The starting design is a 65-residue helical minibinder that lays its third helix and tail against a Surface-adhesin protein E-like domain-containing protein from Pseudomonadota. All structures and binding changes described here are computed predictions, not observations.

Target: MLTRKIINLLNLKMGLQMKKIIFITLIFFTINGLAVNWKKVAENETGNYYVDFDSIKKHEGLTYYSDLVDFIEPYDGNFSAVSKYKVDCKKENQTWLNFATYSQPMGKGDVIKESTPNEVIYPQNNTIYFFLIKNICNFRKR

Starting binder: MKEKIEELYEKFKKLQGGDLKEVRKEVKKYIKEWKGKDKEIVDALEELLLLVNIRYAGSLGIPSN

A model of the two together, with the target as the first chain:
Amino acid sequence: MLTRKIINLLNLKMGLQMKKIIFITLIFFTINGLAVNWKKVAENETGNYYVDFDSIKKHEGLTYYSDLVDFIEPYDGNFSAVSKYKVDCKKENQTWLNFATYSQPMGKGDVIKESTPNEVIYPQNNTIYFFLIKNICNFRKR
Amino acid sequence: MKEKIEELYEKFKKLQGGDLKEVRKEVKKYIKEWKGKDKEIVDALEELLLLVNIRYAGSLGIPSN
Repeated sequence: MLTRKIINLLNLKMGLQMKKIIFITLIFFTINGLAVNWKKVAENETGNYYVDFDSIKKHEGLTYYSDLVDFIEPYDGNFSAVSKYKVDCKKENQTWLNFATYSQPMGKGDVIKESTPNEVIYPQNNTIYFFLIKNICNFRKR
Repeated sequence: MKEKIEELYEKFKKLQGGDLKEVRKEVKKYIKEWKGKDKEIVDALEELLLLVNIRYAGSLGIPSN
């Protein structure tokens, strides 16, 4: 059967070209996928706040994002925290889905604590949370 | 003490911004009081403290000075 032999030959040739494409893709994906692109968006007396704009997702009318806070005064070995939120941009509230704390700044080191608060936050004006929501809800993909 | 922890958690859920500072201080006080006495109580208080600390931080604005 000619079709099976052709498919096998195409797979072999495609395998060599796919290795090049996969290698380039893996380098690009590895840089983007392993290294979270934290962009500093705010700071106050408690810490420096970052958002991963590359991971923002819209799903079923809600916007999902992650933030990172580097604490200026670490709590009992908790140097930073990464949190995930879902945002209702019409109501301007967010749900604190989960978080993890880390033994080093910038989400590095060991995970010390994980939790799923599932608590709704209604940010007051001129707070970090209010600023984050405004940035997230106004964010347009490039 | 479990009842007090739930009371503090409910207070945390209702409070915003600077009002969380007093909840944080109270939780820290109970952790110091109960450390070494009851691991389950201290673990619950420490989890609450992390929630309070993270939310307190995000509920503050930029310093006016």

Binder Leu51 and Ile54 rest on the target's aromatic Trp96 and Phe99. Further along, the backbone of binder Ala57, Gly58 and Leu60 forms hydrogen bonds with target Asn44, Tyr49, Ile128 and Tyr129. Every mutation below is in the binder.

## Trial 1

The model estimates that leucine in place of Arg24 and arginine in place of Asn53 leave binding about the same. Arg53 still meets target Tyr75 and adds a hydrogen bond to the backbone of target Glu73, without evident benefit. The starting design remains the current lead.

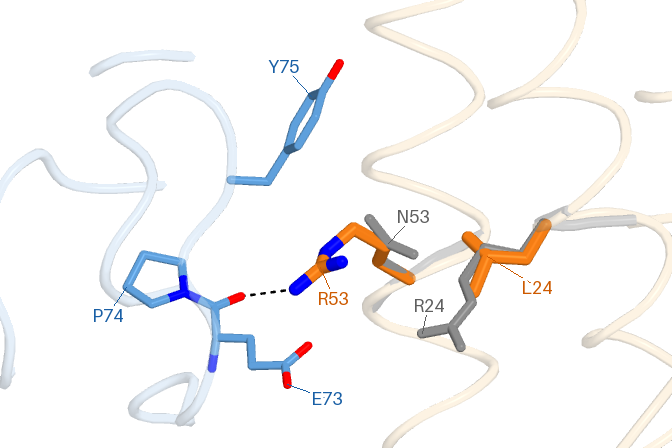
Arg53 and Leu24, with target Glu73 and Tyr75; old side chains are gray, new ones orange and target residues blue. These views use one predicted model apiece and draw its polar contacts as dashes; only those that persist from model to model count as bonds in the text.

## Trial 2

Given phenylalanine in place of Leu50, asparagine in place of Gly61 and leucine in place of Ile62, the model expects diminished binding. No reliable pose emerges, so crowding near target Phe99, where Leu50 sat, is only a possibility.

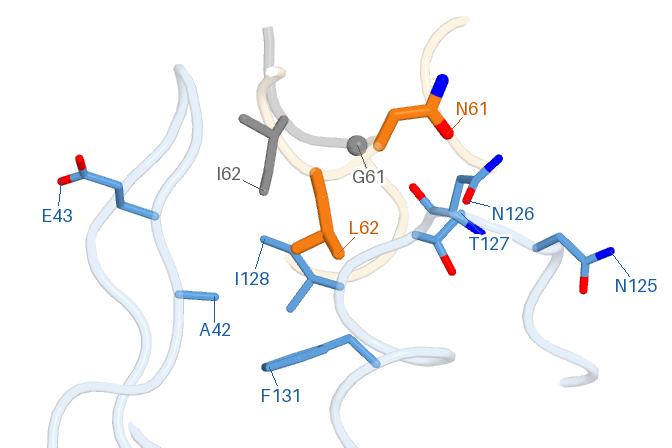
Asn61 and Leu62, with target Asn126 and Ile128.

## Trial 3

Grafting on threonine in place of both Leu50 and Ser59 greatly improves the predicted grip. Thr50 keeps target Phe99 and Lys113 as neighbours, Thr59 settles against target Tyr129, which serine only grazed, and binder Glu46 gains a salt bridge to target Lys113. Either mutation could be responsible; both carry forward.

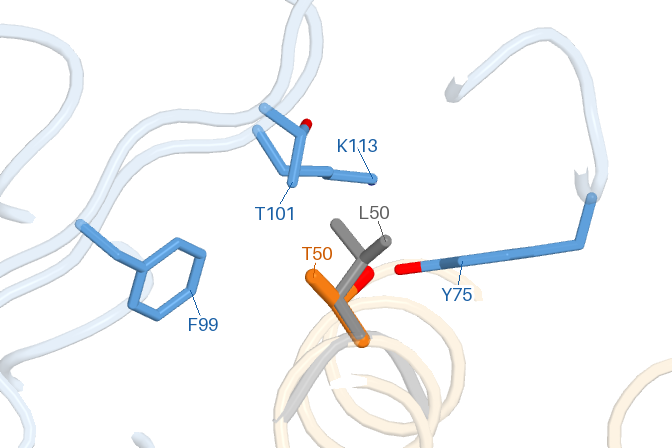
Thr50 replacing leucine, with target Phe99 and Lys113.

## Trial 4

Between the current lead and a variant with phenylalanine in place of Asn53 and glycine in place of Pro63, the better predicted binder is the variant. Phe53 reaches target Phe71 as well as Tyr75, plausibly extending an aromatic cluster, while flexible Gly63 bonds to the backbone of target Glu43. Both are kept.

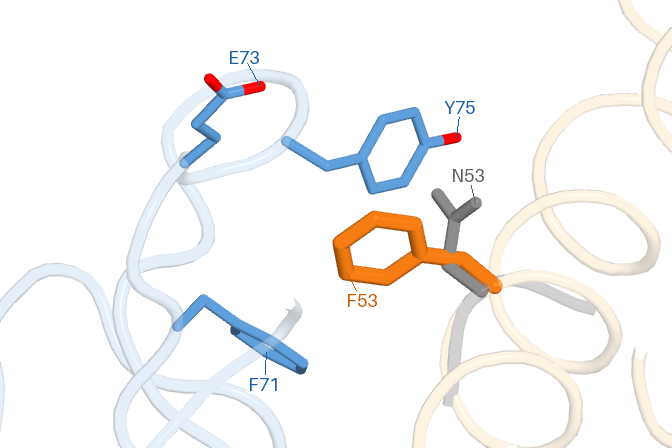
Phe53 replacing asparagine, with target Phe71 and Tyr75.

## Trial 5

Once asparagine stands in place of Phe53, lysine in place of Leu60 and proline in place of Ile62, the modelled interaction weakens sharply. The binder shifts, and its tail loses backbone hydrogen bonds to target Ile128 and Asn126. Proline's lack of an amide hydrogen may contribute.

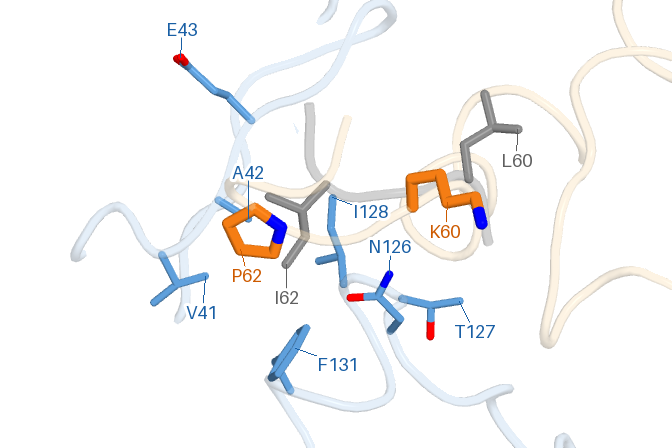
Lys60 and Pro62, with target Asn126, Ile128 and Phe131.

## Trial 6

Per the model, asparagine in place of Phe53 and serine in place of Thr59 probably impair recognition severely. The smaller side chains only brush target Tyr75 and Tyr129, suggesting that covering one or both rings matters.

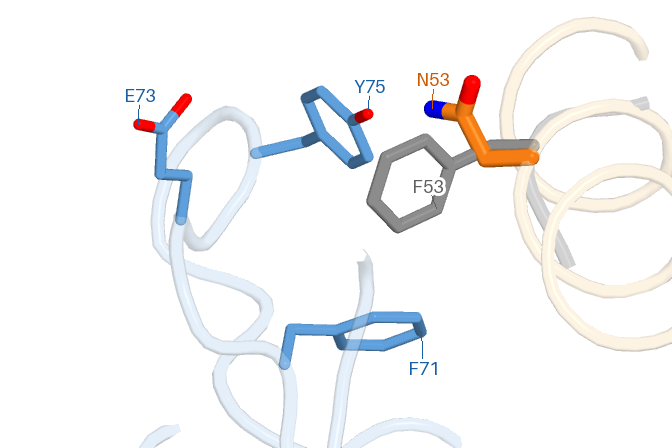
Asn53 replacing phenylalanine, with target Phe71 and Tyr75.

## Trial 7

The model estimates that glutamine in place of Leu51, leucine in place of Ile54 and alanine in place of Gly61 greatly diminish binding. Gln51 sets a polar amide against target Trp96 and Phe99, perhaps at a cost in desolvation, and position 61 loses its hydrogen bond to target Asn44.

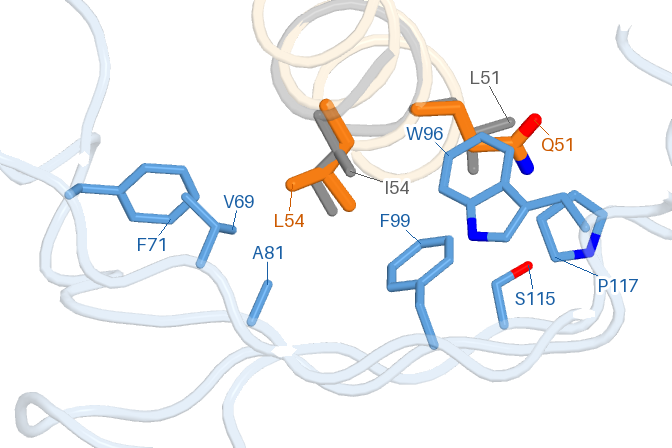
Gln51 and Leu54, with target Trp96 and Phe99.

## Trial 8

Given glycine in place of Ser64 and glutamate in place of Asn65, the model expects essentially unaltered binding. Neither terminal position holds a lasting contact before or after, and the current lead stands.

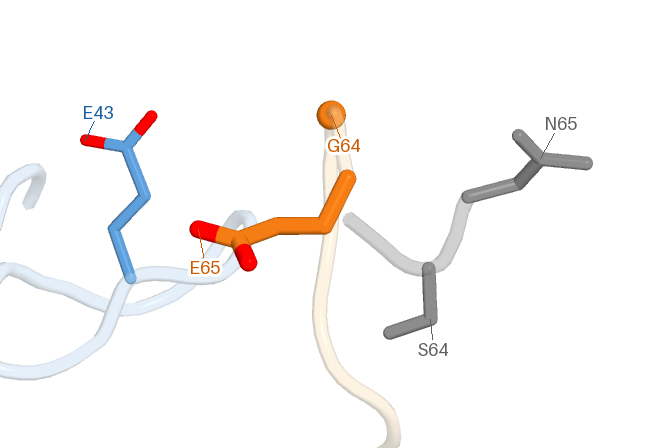
Gly64 and Glu65, with target Glu43.

## Trial 9

Grafting on valine in place of Thr59 and arginine in place of Ser64 greatly loosens the predicted grip. Valine still meets target Tyr129, and Arg64 merely grazes target Glu43. Binder Gln16 loses a hydrogen bond to target Tyr122, but the local contacts explain little.

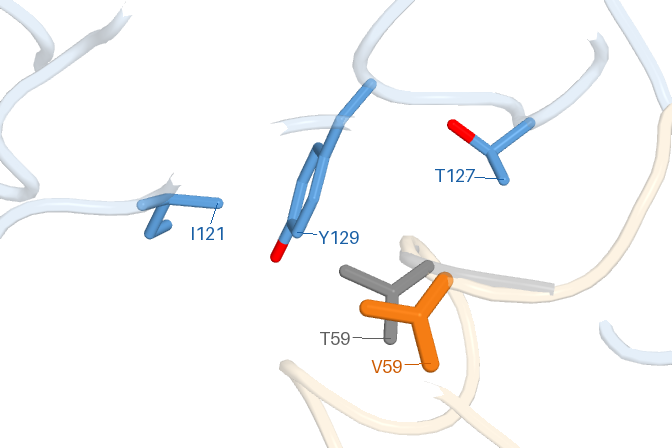
Val59 replacing threonine, with target Thr127 and Tyr129.

## Trial 10

Between the current lead and a variant with histidine in place of Arg55 and valine in place of Thr59, the better predicted binder is the lead, by far. His55 gains a hydrogen bond to target Tyr129, but bonds to target Tyr49 and Tyr122 disappear. Valine resembles threonine in shape, so this second setback hints that the hydroxyl matters.

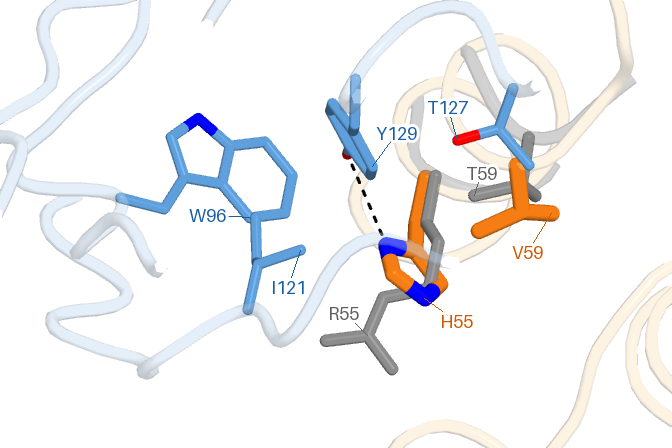
His55 and Val59, with target Ile121 and Tyr129.

## Trial 11

Once serine stands in place of Glu47, tyrosine in place of Ala57 and serine in place of Gly63, the computed interaction weakens greatly. The variant cannot be placed with confidence. Ala57 lay close against target Thr46, where tyrosine may not fit, though the other two positions also supplied hydrogen bonds.

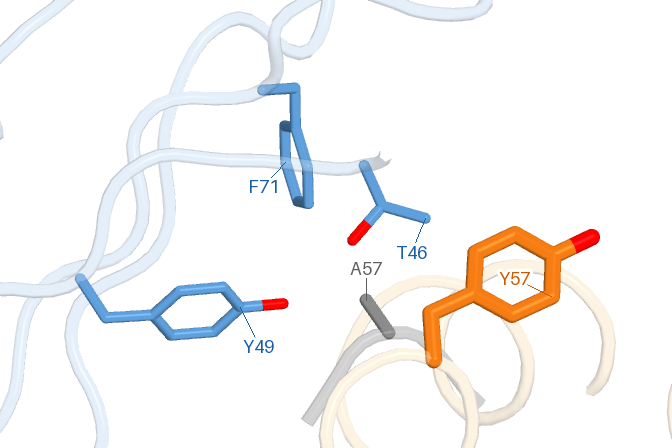
Tyr57 replacing alanine, with target Thr46 and Tyr49.

## Trial 12

Per the model, serine in place of Phe53 and isoleucine in place of Gly58 probably impair recognition severely. The pose is uncertain, but the mutations remove an aromatic ring and add bulk where the binder's backbone approached target Tyr49 and Tyr129.

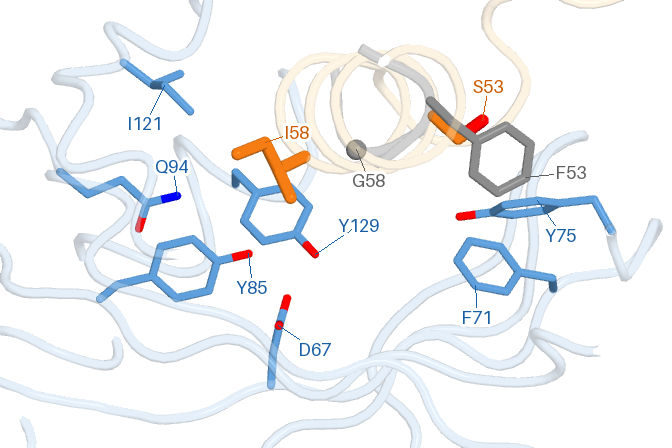
Ser53 and Ile58, with target Phe71, Tyr75 and Tyr129.

## Trial 13

The model estimates that serine in place of Gln16 and phenylalanine in place of both Leu51 and Leu60 greatly diminish binding. Without a dependable pose, causes are conjectural: serine may fall short of target Tyr122 and Gln124, or the rings may crowd the interface.

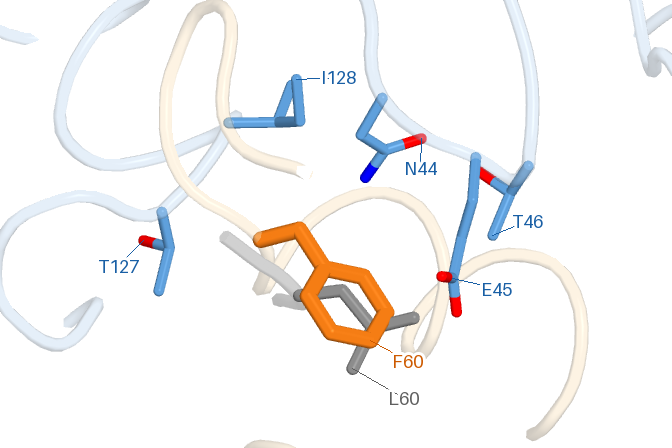
Phe60 replacing leucine, overlaid on the earlier pose, with target Glu45 and Ile128.

## Trial 14

Given asparagine in place of Thr50 and arginine in place of Tyr56, the model expects much the same binding. Asn50 preserves contact with target Phe99 and Lys113, suggesting that another compact, neutral residue serves here. Position 56 stays out of steady contact, and neither mutation is kept.

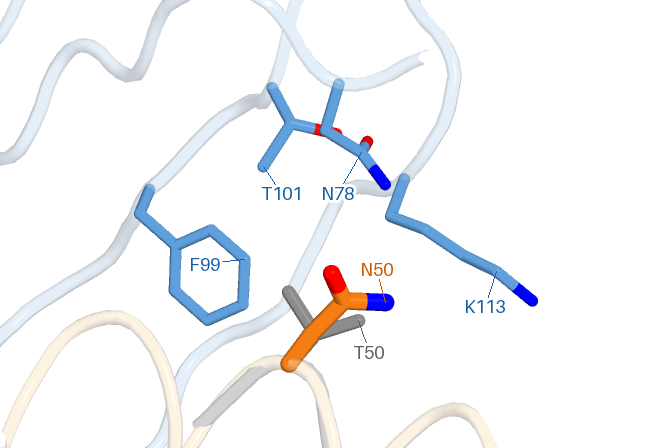
Asn50 replacing threonine, with target Phe99 and Lys113.

## Trial 15

Grafting on aspartate in place of Thr50 and leucine in place of Gly61 loosens the predicted grip drastically. Asp50 forms a salt bridge with target Lys113 while binder Glu46 loses its own, so the acids may compete. Leu61 bonds to target Glu43 instead of Asn44, and the binder shifts.

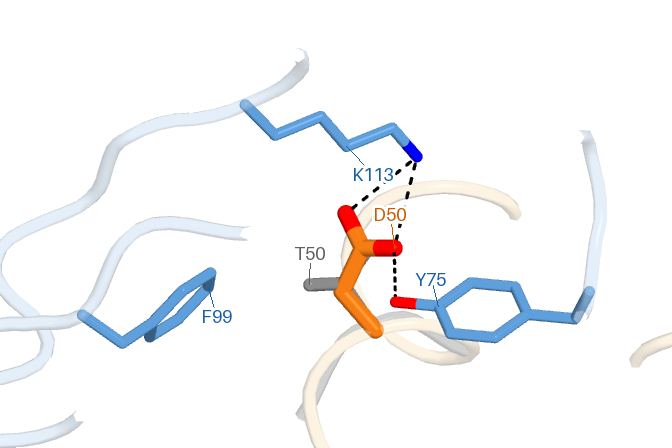
Asp50 replacing threonine, with target Tyr75 and Lys113.

## Trial 16

Between the current lead and a variant with lysine in place of Tyr9, isoleucine in place of Arg55 and leucine in place of Gly61, the model strongly prefers the lead. Ile55 adds contact with target Trp96 and Tyr129, apparently too little to offset lost polar links to target Glu119, Asn44 and Lys113.

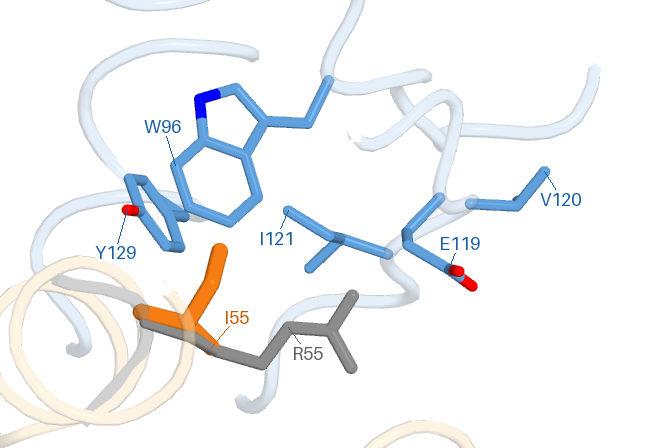
Ile55 replacing arginine, with target Trp96, Ile121 and Tyr129.

## Trial 17

Once methionine stands in place of Leu51, lysine in place of Arg55 and proline in place of Gly61, the predicted interaction strengthens. All three retain their partners, so contacts give no clear cause. Pliable methionine may fit target Trp96, Phe99 and Pro117 better, or proline may steady the tail. All three carry forward.

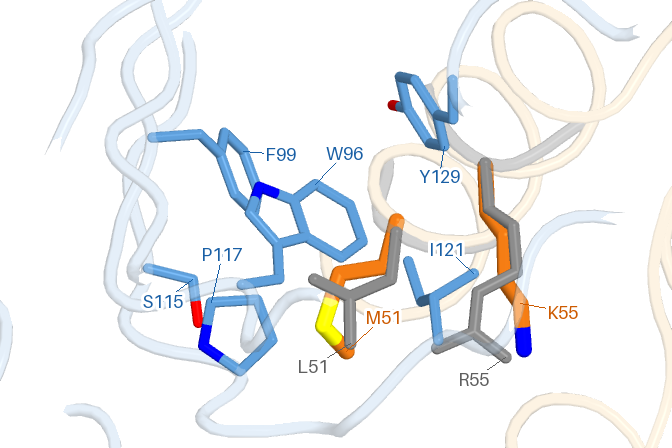
Met51 and Lys55, with target Trp96, Phe99 and Ile121.

## Trial 18

Per the model, glycine in place of Lys2, valine in place of Gln16 and arginine in place of Phe53 probably impair recognition. Valine cannot reproduce glutamine's hydrogen bonds to the backbone of target Tyr122 and Gln124. Contacts with target Leu9 and Phe71 also vanish as the binder moves.

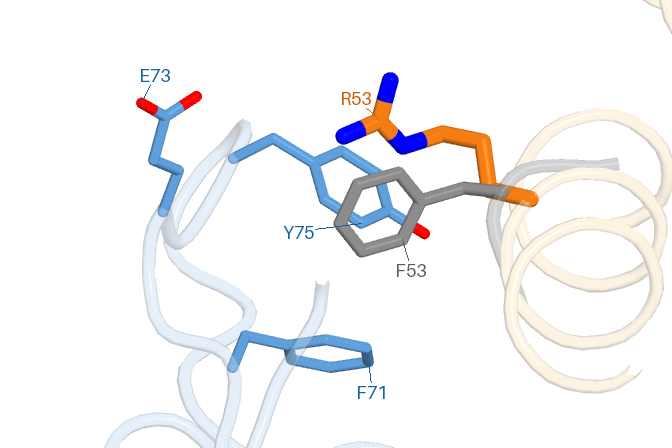
Arg53 replacing phenylalanine, with target Phe71 and Tyr75.

## Trial 19

The model estimates that leucine in place of Lys2 and arginine in place of Pro61 leave binding about the same. The lost contact with target Leu9 seems dispensable, and Arg61 retains the backbone hydrogen bond to target Asn44. Neither mutation is kept.

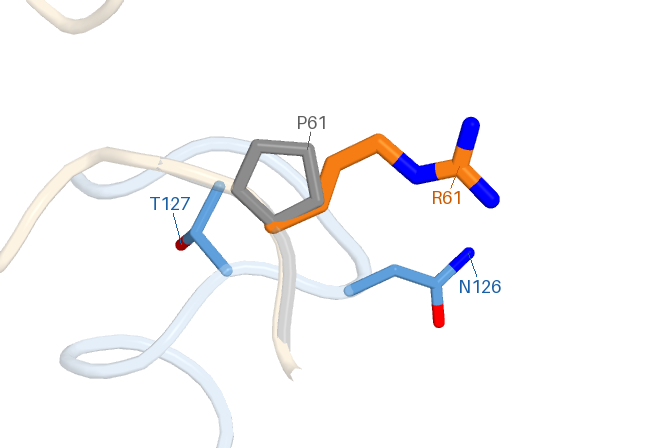
Arg61 replacing proline, with target Asn126 and Thr127.

## What the target asks of a binder

The best design comes from trial 17 and is predicted to bind far better than the start, with a confidently modelled interface. It carries Thr50, Met51, Phe53, Lys55, Thr59, Pro61 and Gly63.

Final binder: MKEKIEELYEKFKKLQGGDLKEVRKEVKKYIKEWKGKDKEIVDALEELLTMVFIKYAGTLPIGSN

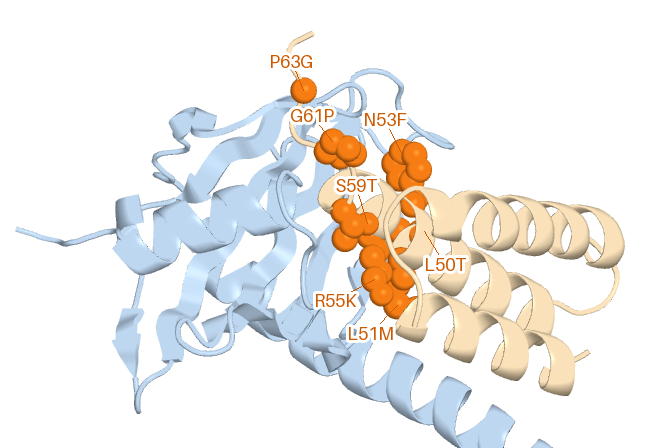
The final complex, with the target pale blue, the binder pale orange and changed side chains as orange spheres.

Because mutations come in groups, individual preferences are inferences. The predictions favor a nonpolar core on the binder's third helix: Met51 and Ile54 against target Trp96 and Phe99, and Phe53 against target Phe71 and Tyr75. Around it they favor a compact, neutral residue at binder position 50, threonine at 59, a long basic side chain at 55, and the polar links of Tyr9, Gln16 and Glu46.

From binder position 57 to 63, modelled recognition relies largely on backbone hydrogen bonds. These appear best served by small Ala57, Gly58 and Gly63, aliphatic Leu60 and Ile62, and a residue at 61 that preserves the bond to target Asn44, as glycine, proline and arginine can. The predictions argue against bulk at binder positions 57 and 58, phenylalanine or aspartate at 50, glutamine or phenylalanine at 51, losing the ring at 53, valine at 59, leucine at 61 and proline at 62.